The target is a DUF397 domain-containing protein from an unclassified Arthrobacter.

Target sequence: MIPKTVSELQYQIAQTRISPASYSIGEFGDDRSCIVQAPDGDWETFNGERGKKLDLRRWDDEGDACVFFVGTLWAQTMQLLHKDNL

Starting antibody Fv, each chain numbered sequentially: VH: EVQLVESGGALVQPGRSLRLSCAASGFTLSDYTNHWVRQAPGKGLEWVSGILADGSLKGYADSVKGRFTISRDNAKNSLYLQVNSLRAEDTALYYCVKELTYKTSTKNQVSEDEYWGQGTLVTVSS VL: DIVMTQFPLSLPVTPGEPASISCRSSQSLPKLLGLNLLDWYLQKPGQSPQLLIYLVSKRASGVPDRFSGSGSGTDFTLKISRVEAEDVGVYYCMQLVFPITFGQGTRLEIK

This is the structural model for those sequences.
């Protein structure tokens, strides 16, 4: 099931083979996909780069942020796995 | 060069304890999920324990729960298995394993190979 | 715990012929983030196990394309299109959701 909270997201993603160097949950991380909660309570998804948030999207619903975040990592992973098998 | 070197296996009596170690070089151990897998002489593979890359979850096979403890020292780039209350059925070659992973980003997407050590032998005999 | 059952347990094969190894789980394997975590390993005589197939069907680095994996739910298959002498060893399936469990192994031998 696609996680709807960052707690469940962390539980599931850590058991995949997606390296933790590829993502950051709950805090900013350079060179990776990030999902964090802003001070105003909204959720943010972005790619960290040199201290900046690239492709920033804001979400008022935690579940929607989680679904988008998972979709991003899934697409990147499938591109890699597809390329490795061609 | 990636290496995993297990140590700490010995011949011991039932009820005793050992600490198995796995020294990693050529990569940062905490970037990966790591496992202990054992193989009794002439038998198949049995997963013993695992620790997720961020250390948030540790898992154990039912046969070792309450007796074995996995841990990791990131400063020493090492994985450990404390094996207590050893039984004859714990006799096995114990492998340290670095799990295959996928690094993904908008600019770079690579897979990184899985590695196994050569194992350290634990023999539990009266 | 998820029990992984392999069959056959012993598989004598003539070189050049195909081989097929089945692995059945006691319950449908969970998908984490939509990923079905099922691997295949080969342990050649006197060696540590090596990963052959991950995510049901993806070949690990350096694995020849004569190896393929398939399956879903509870039934998974490893196929070798043309067995070579170097393929001798014991094959294991493994599911990766904690607690991780292996099949009991299939010994492939040249007859």
């Amino acid at each position: 099931m696609i996680p709807k909270t960052v707690s469940e997201l962390q539980y599931q993603i850590a058991q995949t083979r997606i390296s933790p160097a590829s993502y950051s949950i709950g805090e900013f991380g350079d060179d990776r996909s990030c999902i964090v909660q802003a001070p105003d309570g909204d959720w943010e998804t972005f790619n960290g780069e040199r201290g900046k948030k690239l492709d920033l999207r804001r979400w008022d619903d935690e579940g929607d942020a989680c679904v988008f975040f998972v979709g991003t990592l899934w697409a990147q992973t499938m591109q890699l796995l597809h390329k490795d098998n061609l | 060069e990636v290496q995993l070197v297990e140590s700490g296996g010995a011949l011991v009596q039932p009820g005793r304890s050992l600490r198995l170690s796995c020294a990693a070089s050529g990569f940062t151990l905490s970037d990966y999920t790591n496992h202990w897998v054992r193989q009794a002489p002439g038998k198949g593979l049995e997963w013993v324990s695992g620790i997720l890359a961020d250390g948030s979850l540790k898992g154990y096979a039912d046969s070792v729960k309450g007796r074995f403890t996995i841990s990791r020292d990131n400063a020493k780039n090492s994985l450990y298995l404390q094996v207590n209350s050893l039984r004859a059925e714990d006799t096995a070659l114990y492998y340290c394993v670095k799990e295959l992973t996928y690094k993904t980003s908008t600019k770079n997407q690579v897979s990184e190979d899985e590695y196994w050590g050569q194992g350290t032998l634990v023999t539990v005999s009266s | 715990d998820i029990v992984m059952t392999q069959f056959p347990l012993s598989l004598p094969v003539t070189p050049g012929e195909p081989a097929s190894i089945s692995c059945r789980s006691s319950q449908s394997l969970p998908k984490l983030l939509g990923l079905n975590l099922l691997d295949w390993y080969l342990q050649k005589p006197g060696q540590s196990p090596q990963l052959l197939i991950y995510l049901v069907s993806k070949r690990a680095s350096g694995v020849p394309d004569r190896f393929s994996g398939s399956g879903s739910g509870t039934d998974f298959t490893l196929k070798i299109s043309r067995v070579e002498a170097e393929d001798v060893g014991v094959y294991y399936c493994m599911q990766l959701v904690f607690p991780i469990t292996f099949g009991q192994g299939t010994r492939l031998e040249i007859k």

Nothing here is measured in an assay; every structure and every effect on binding is a model's prediction.

What does light-chain L37K do to the starting design, our template?

Prediction: The mutant scores below the template, which stays. Leucine in CDR-L1 only grazes target Q15 and T16, and with lysine the complex cannot be placed reliably. A positive charge may be unwelcome so near target R17.

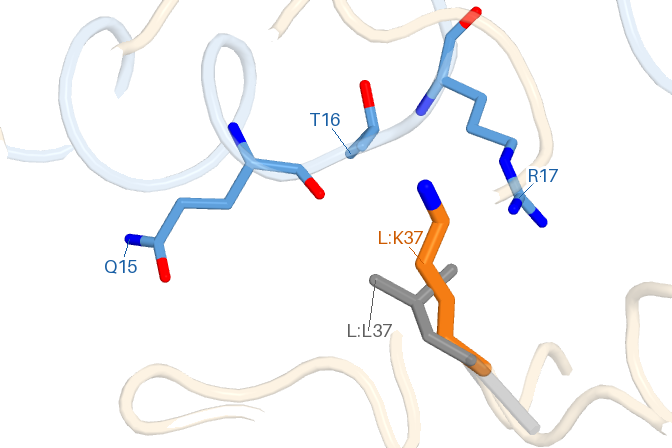
Light-chain L37K is overlaid on the template's pose by target Q15, T16 and R17, with the old side chain gray, the new orange and the target blue. The close-ups each come from a single predicted structure, whose polar contacts are dashed; the description keeps to bonds found in a majority of the models.

How does heavy-chain T33L fare together with light-chain D39T and Y54L?

Prediction: The trio comes out behind, with an uncertain pose. Heavy-chain T33 and light-chain Y54 hardly meet the target, but light-chain D39 forms a salt bridge with target R17. Removing that charge is a plausible cause, though the substitutions are not separated.

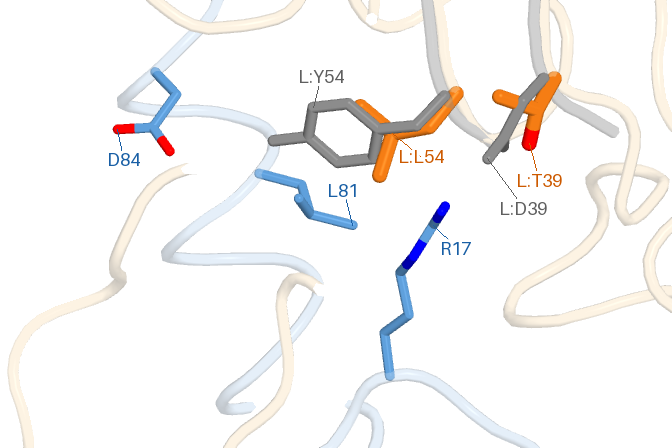
Light-chain Y54L and D39T are overlaid on the template's pose near target R17, L81 and D84.

What happens when heavy-chain Y102E puts an acid in CDR-H3?

Prediction: Predicted affinity is lower. Tyrosine pairs its backbone with those of target R17 and S19 and rests against R17, I18, T77 and L80. No dependable pose emerges for glutamate, whose charge probably suits this largely nonpolar patch poorly.

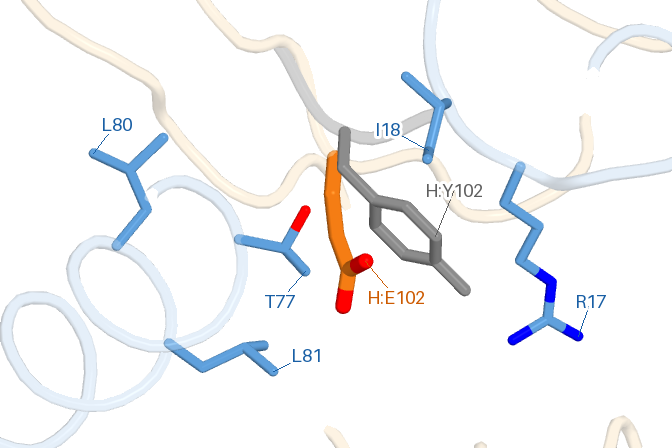
Heavy-chain Y102E appears with target R17, I18, T77 and L80.

What about heavy-chain D31H, L57V and T104Q at once?

Prediction: They are predicted to weaken binding. In the template, D31 skims target S19 and P20, L57 leans on target Y11, and T104 hydrogen-bonds to target S22 and Q76. Position 104 has the most to lose, but the mutant's pose is unresolved and the cause stays open.

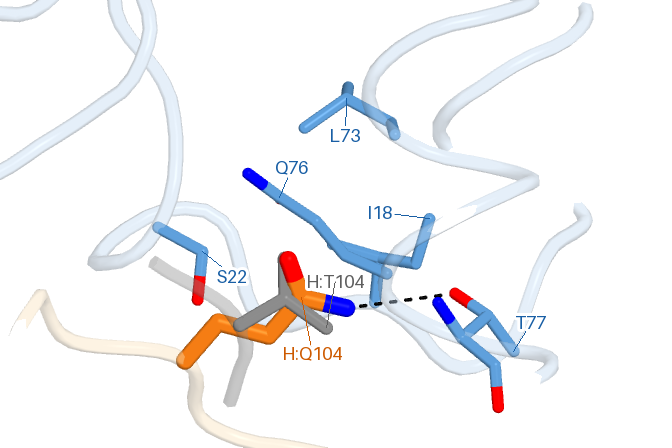
Heavy-chain T104Q is shown among target I18, S22, L73 and Q76.

How does the complex respond to heavy-chain S111I?

Prediction: The mutant scores far above the template and replaces it. Serine in CDR-H3 scarcely reaches target L80 and D84, whereas isoleucine packs against both. Covering this helix surface with a larger nonpolar group likely explains the gain. Nearby, heavy-chain T104 adds a hydrogen bond to target S22, while heavy-chain L100 and Q109 lose theirs to target R17 and Q79.

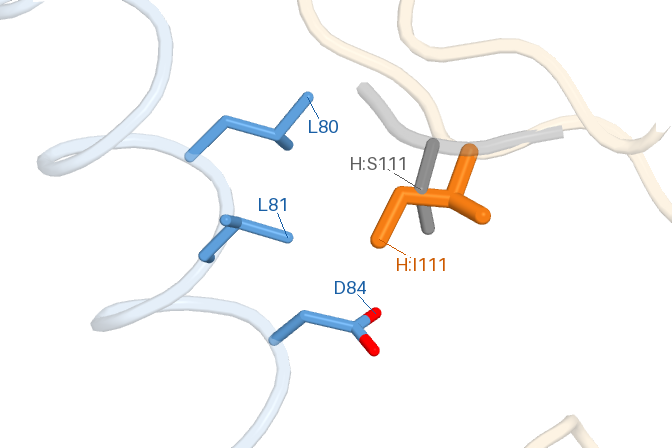
Heavy-chain S111I is drawn with target L80, L81 and D84.

What follows from adding acids through heavy-chain T106E and Q109E?

Prediction: The pair is predicted to destabilize the complex. Neither original residue makes much contact. Now E109 forms a salt bridge with target K83, but E106 lies close to target E49, and that repulsion may outweigh the attraction.

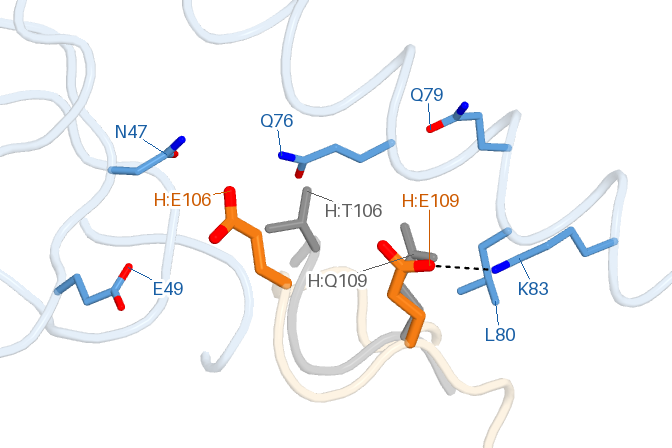
Heavy-chain T106E and Q109E appear near target E49, L80 and K83.

Does the larger ring of heavy-chain Y102W matter?

Prediction: Predicted affinity is about the same, so tyrosine stays. Tryptophan preserves the backbone pairing, reaches target L80 and hydrogen-bonds to T77. Other contacts come and go, including the loss of light-chain L55 against target L81, so the changes may cancel.

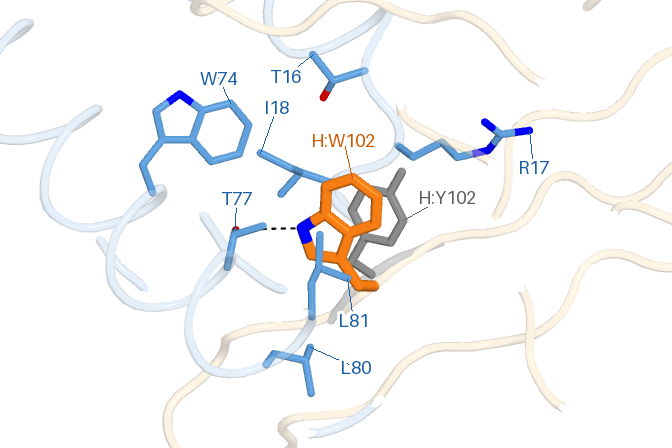
Heavy-chain Y102W sits among target R17, I18, T77 and L80.

Where does heavy-chain K103R land when combined with light-chain Y54Q and F98Y?

Prediction: The mutant comes out far behind. Heavy-chain K103 lies against target S19, while both light-chain aromatics make only glancing contact. The mutant has no trustworthy pose, and these modest contacts do not explain so large a drop.

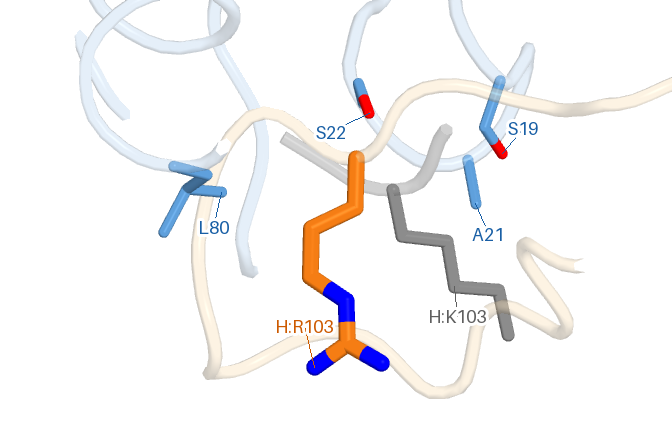
Heavy-chain K103R is shown by target S19, A21 and S22.

What does an aromatic ring bring in heavy-chain L100F?

Prediction: Predicted affinity is lower. Phenylalanine packs against target R17 as leucine does, and R17 even gains hydrogen bonds to this residue's backbone and to light-chain Y41. The contacts leave the decline unexplained.

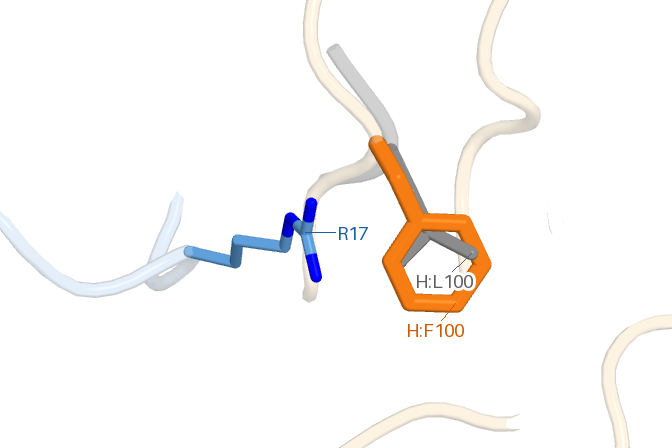
Heavy-chain L100F is drawn beside target R17.

How do heavy-chain L57Y and light-chain L33F and D39T work together?

Prediction: They score far below the template. Heavy-chain Y57 settles against target Y11, while light-chain F33 trades target P3 and Q12 for I18 and W74. Light-chain T39 gives up the salt bridge to target R17, again a likely contributor, though not tested alone.

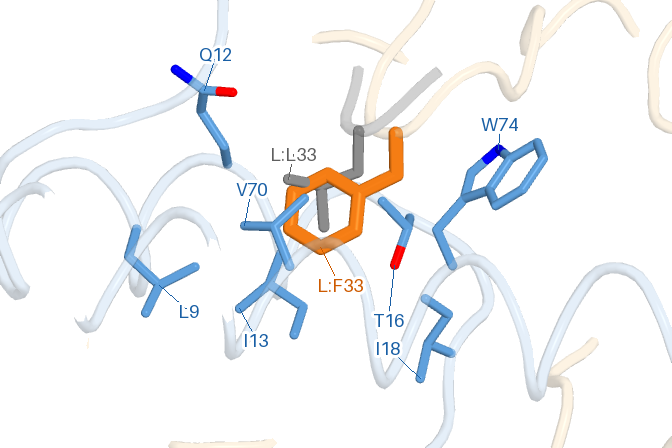
Light-chain L33F appears among target I13, T16, I18, V70 and W74.

What is the effect of heavy-chain T104D?

Prediction: It is predicted to weaken binding greatly. Threonine hydrogen-bonds to target S22 and rests on Q76; the aspartate mutant cannot be positioned with confidence. Partly burying a charge between these target helices is probably costly.

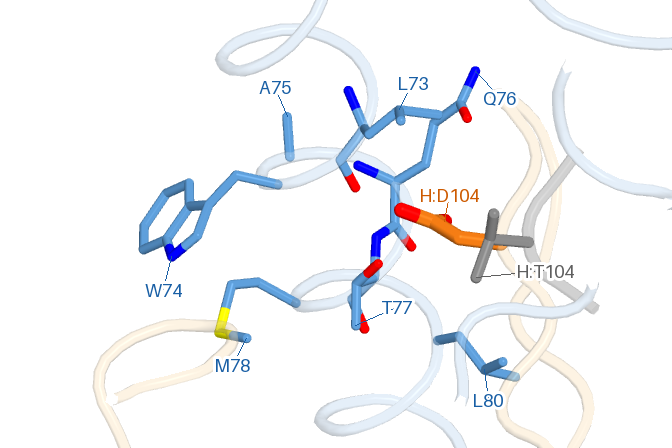
Heavy-chain T104D is overlaid on the template's pose near target L73, Q76 and T77.

And if heavy-chain L100T introduces a smaller, polar side chain?

Prediction: Predicted affinity is far lower, and the pose becomes uncertain. Threonine may be too short to cover target R17 as leucine does. Since phenylalanine also falls behind, leucine's particular size and shape seem to matter.

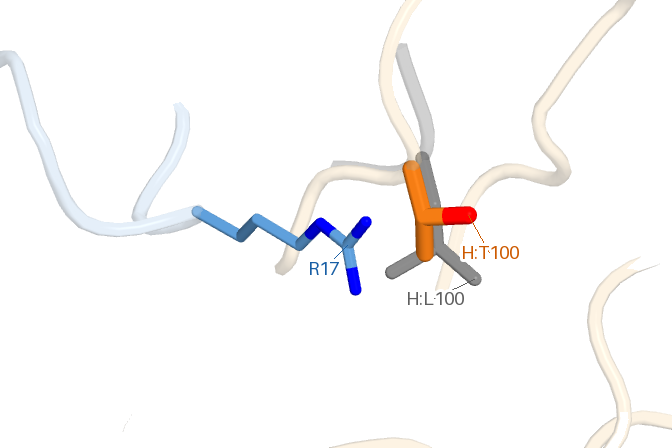
Heavy-chain L100T is shown next to target R17.

What comes of pairing heavy-chain K103I with light-chain L37Q?

Prediction: This mutant comes out far ahead and becomes the template. Isoleucine keeps lysine's contact with target S19 without the charge. Glutamine hydrogen-bonds to the backbone of target Q15, a residue leucine only brushes, and heavy-chain L100 regains its backbone hydrogen bond to target R17. Either substitution, or both, could be responsible.

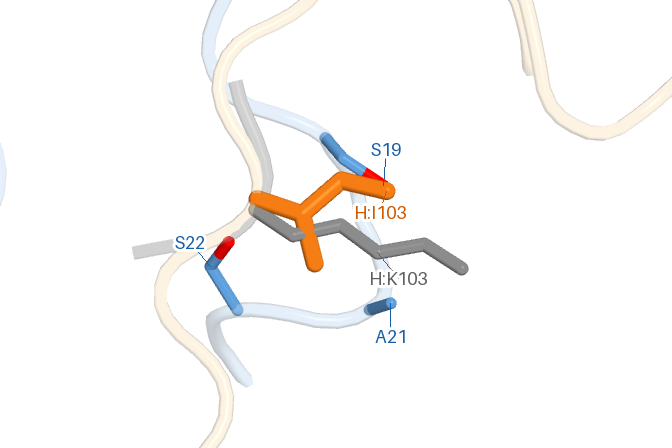
Heavy-chain K103I appears with target S19, A21 and S22.

How do heavy-chain T101E and I111N compare with this template?

Prediction: They are predicted to destabilize the complex severely. Glutamate retains threonine's contact with target S19, but asparagine loses isoleucine's hold on target L80, L81 and D84. Given the S111I result, that lost packing is the likelier cause.

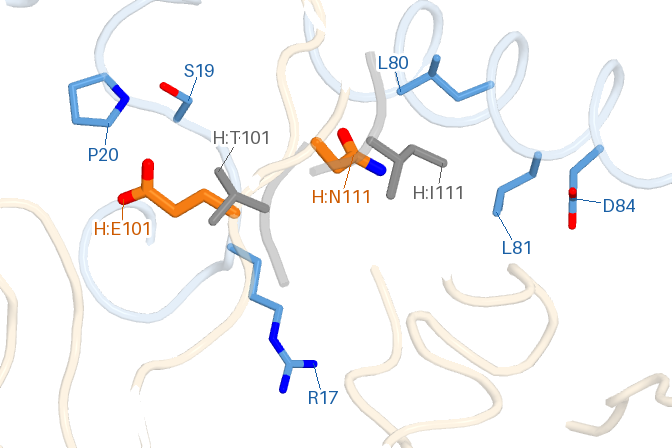
Heavy-chain T101E and I111N are drawn with target S19, L80, L81 and D84.

What does light-chain L96N change in CDR-L3?

Prediction: The mutant scores about level, and leucine is kept. Packing against target R17 fades to a faint touch, and heavy-chain L100 loses its hydrogen bond there. These particular contacts seem to contribute little.

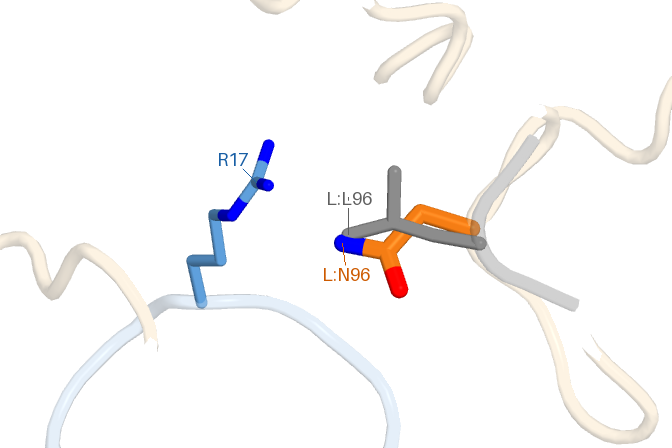
Light-chain L96N is shown alongside target R17.

What if heavy-chain Y102L and T104L join light-chain Y54I?

Prediction: The combination is predicted to strengthen binding and becomes the template. Heavy-chain L102 keeps the backbone pairing and still covers target R17, I18 and T77, so a ring appears dispensable. Heavy-chain L104 exchanges threonine's side-chain hydrogen bonds for packing across target I18, S22, L73 and Q76. Light-chain I54 keeps target L81 and adds R17, although light-chain Q37 loses its bond to target Q15. A better nonpolar fit is plausible, but no single substitution can be credited.

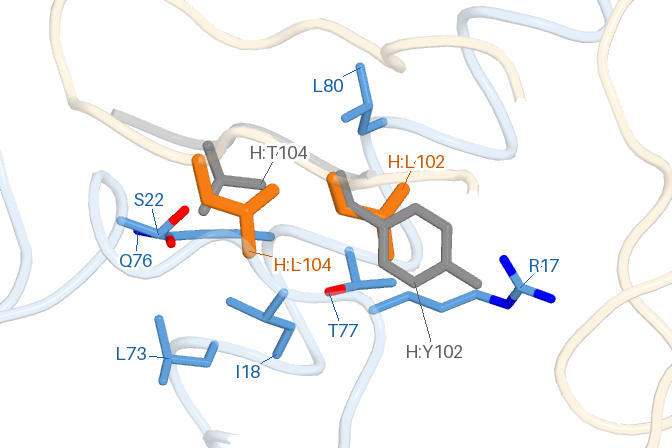
Heavy-chain Y102L and T104L sit among target R17, I18, S22, L73 and T77.

What results from heavy-chain E99R with light-chain D39F?

Prediction: The mutant scores far below the template and yields no reliable pose. Both original acids meet target R17, heavy-chain E99 by packing and light-chain D39 by a salt bridge. Removing them while adding a positive charge probably makes this site hostile to the target's arginine.

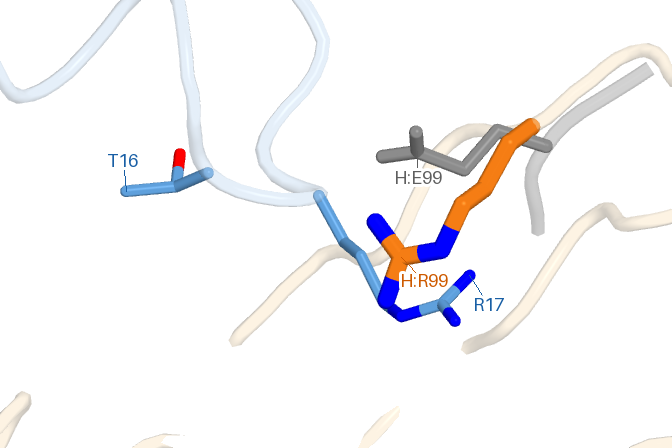
Heavy-chain E99R is overlaid on the template's pose beside target T16 and R17.

The best design carries heavy-chain Y102L, K103I, T104L and S111I with light-chain L37Q and Y54I. It comes out far ahead of the start in the prediction, with a confidently modelled interface.

Final design: VH: EVQLVESGGALVQPGRSLRLSCAASGFTLSDYTNHWVRQAPGKGLEWVSGILADGSLKGYADSVKGRFTISRDNAKNSLYLQVNSLRAEDTALYYCVKELTLILSTKNQVIEDEYWGQGTLVTVSS VL: DIVMTQFPLSLPVTPGEPASISCRSSQSLPKLLGLNQLDWYLQKPGQSPQLLIILVSKRASGVPDRFSGSGSGTDFTLKISRVEAEDVGVYYCMQLVFPITFGQGTRLEIK

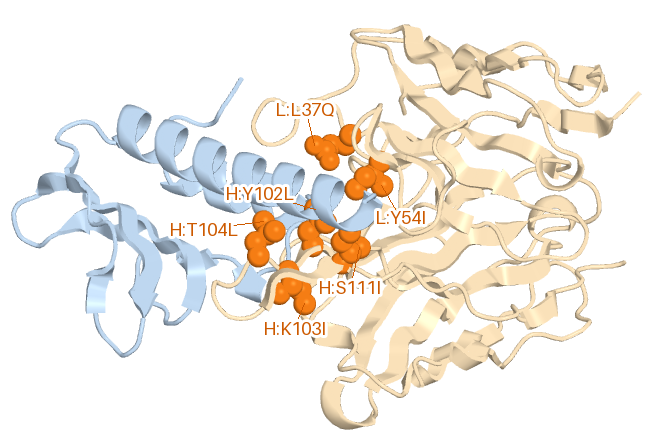
The whole final complex shows the target in pale blue, the binder in pale orange and the substituted side chains as orange spheres.

So what does this target want? The predictions favor surrounding target R17 with acids, at light-chain D39 and heavy-chain E99 and E114, plus leucine at heavy-chain 100. They favor an uncharged, sizable residue at heavy-chain 102, whose backbone pairs with target R17 and S19, and nonpolar side chains against the helix spanning target L73 to D84. Isoleucine at heavy-chain 111 has the clearest support; heavy-chain I103 and L104 and light-chain Q37 and I54 are supported only in combinations. Light-chain L33 supplies further nonpolar packing against target I13, V70 and W74.

The predictions disfavor acids at heavy-chain 102 and 104, lysine at light-chain 37, and phenylalanine or threonine at heavy-chain 100. Small polar residues at heavy-chain 111 also fall behind, as does every combination that removes light-chain D39.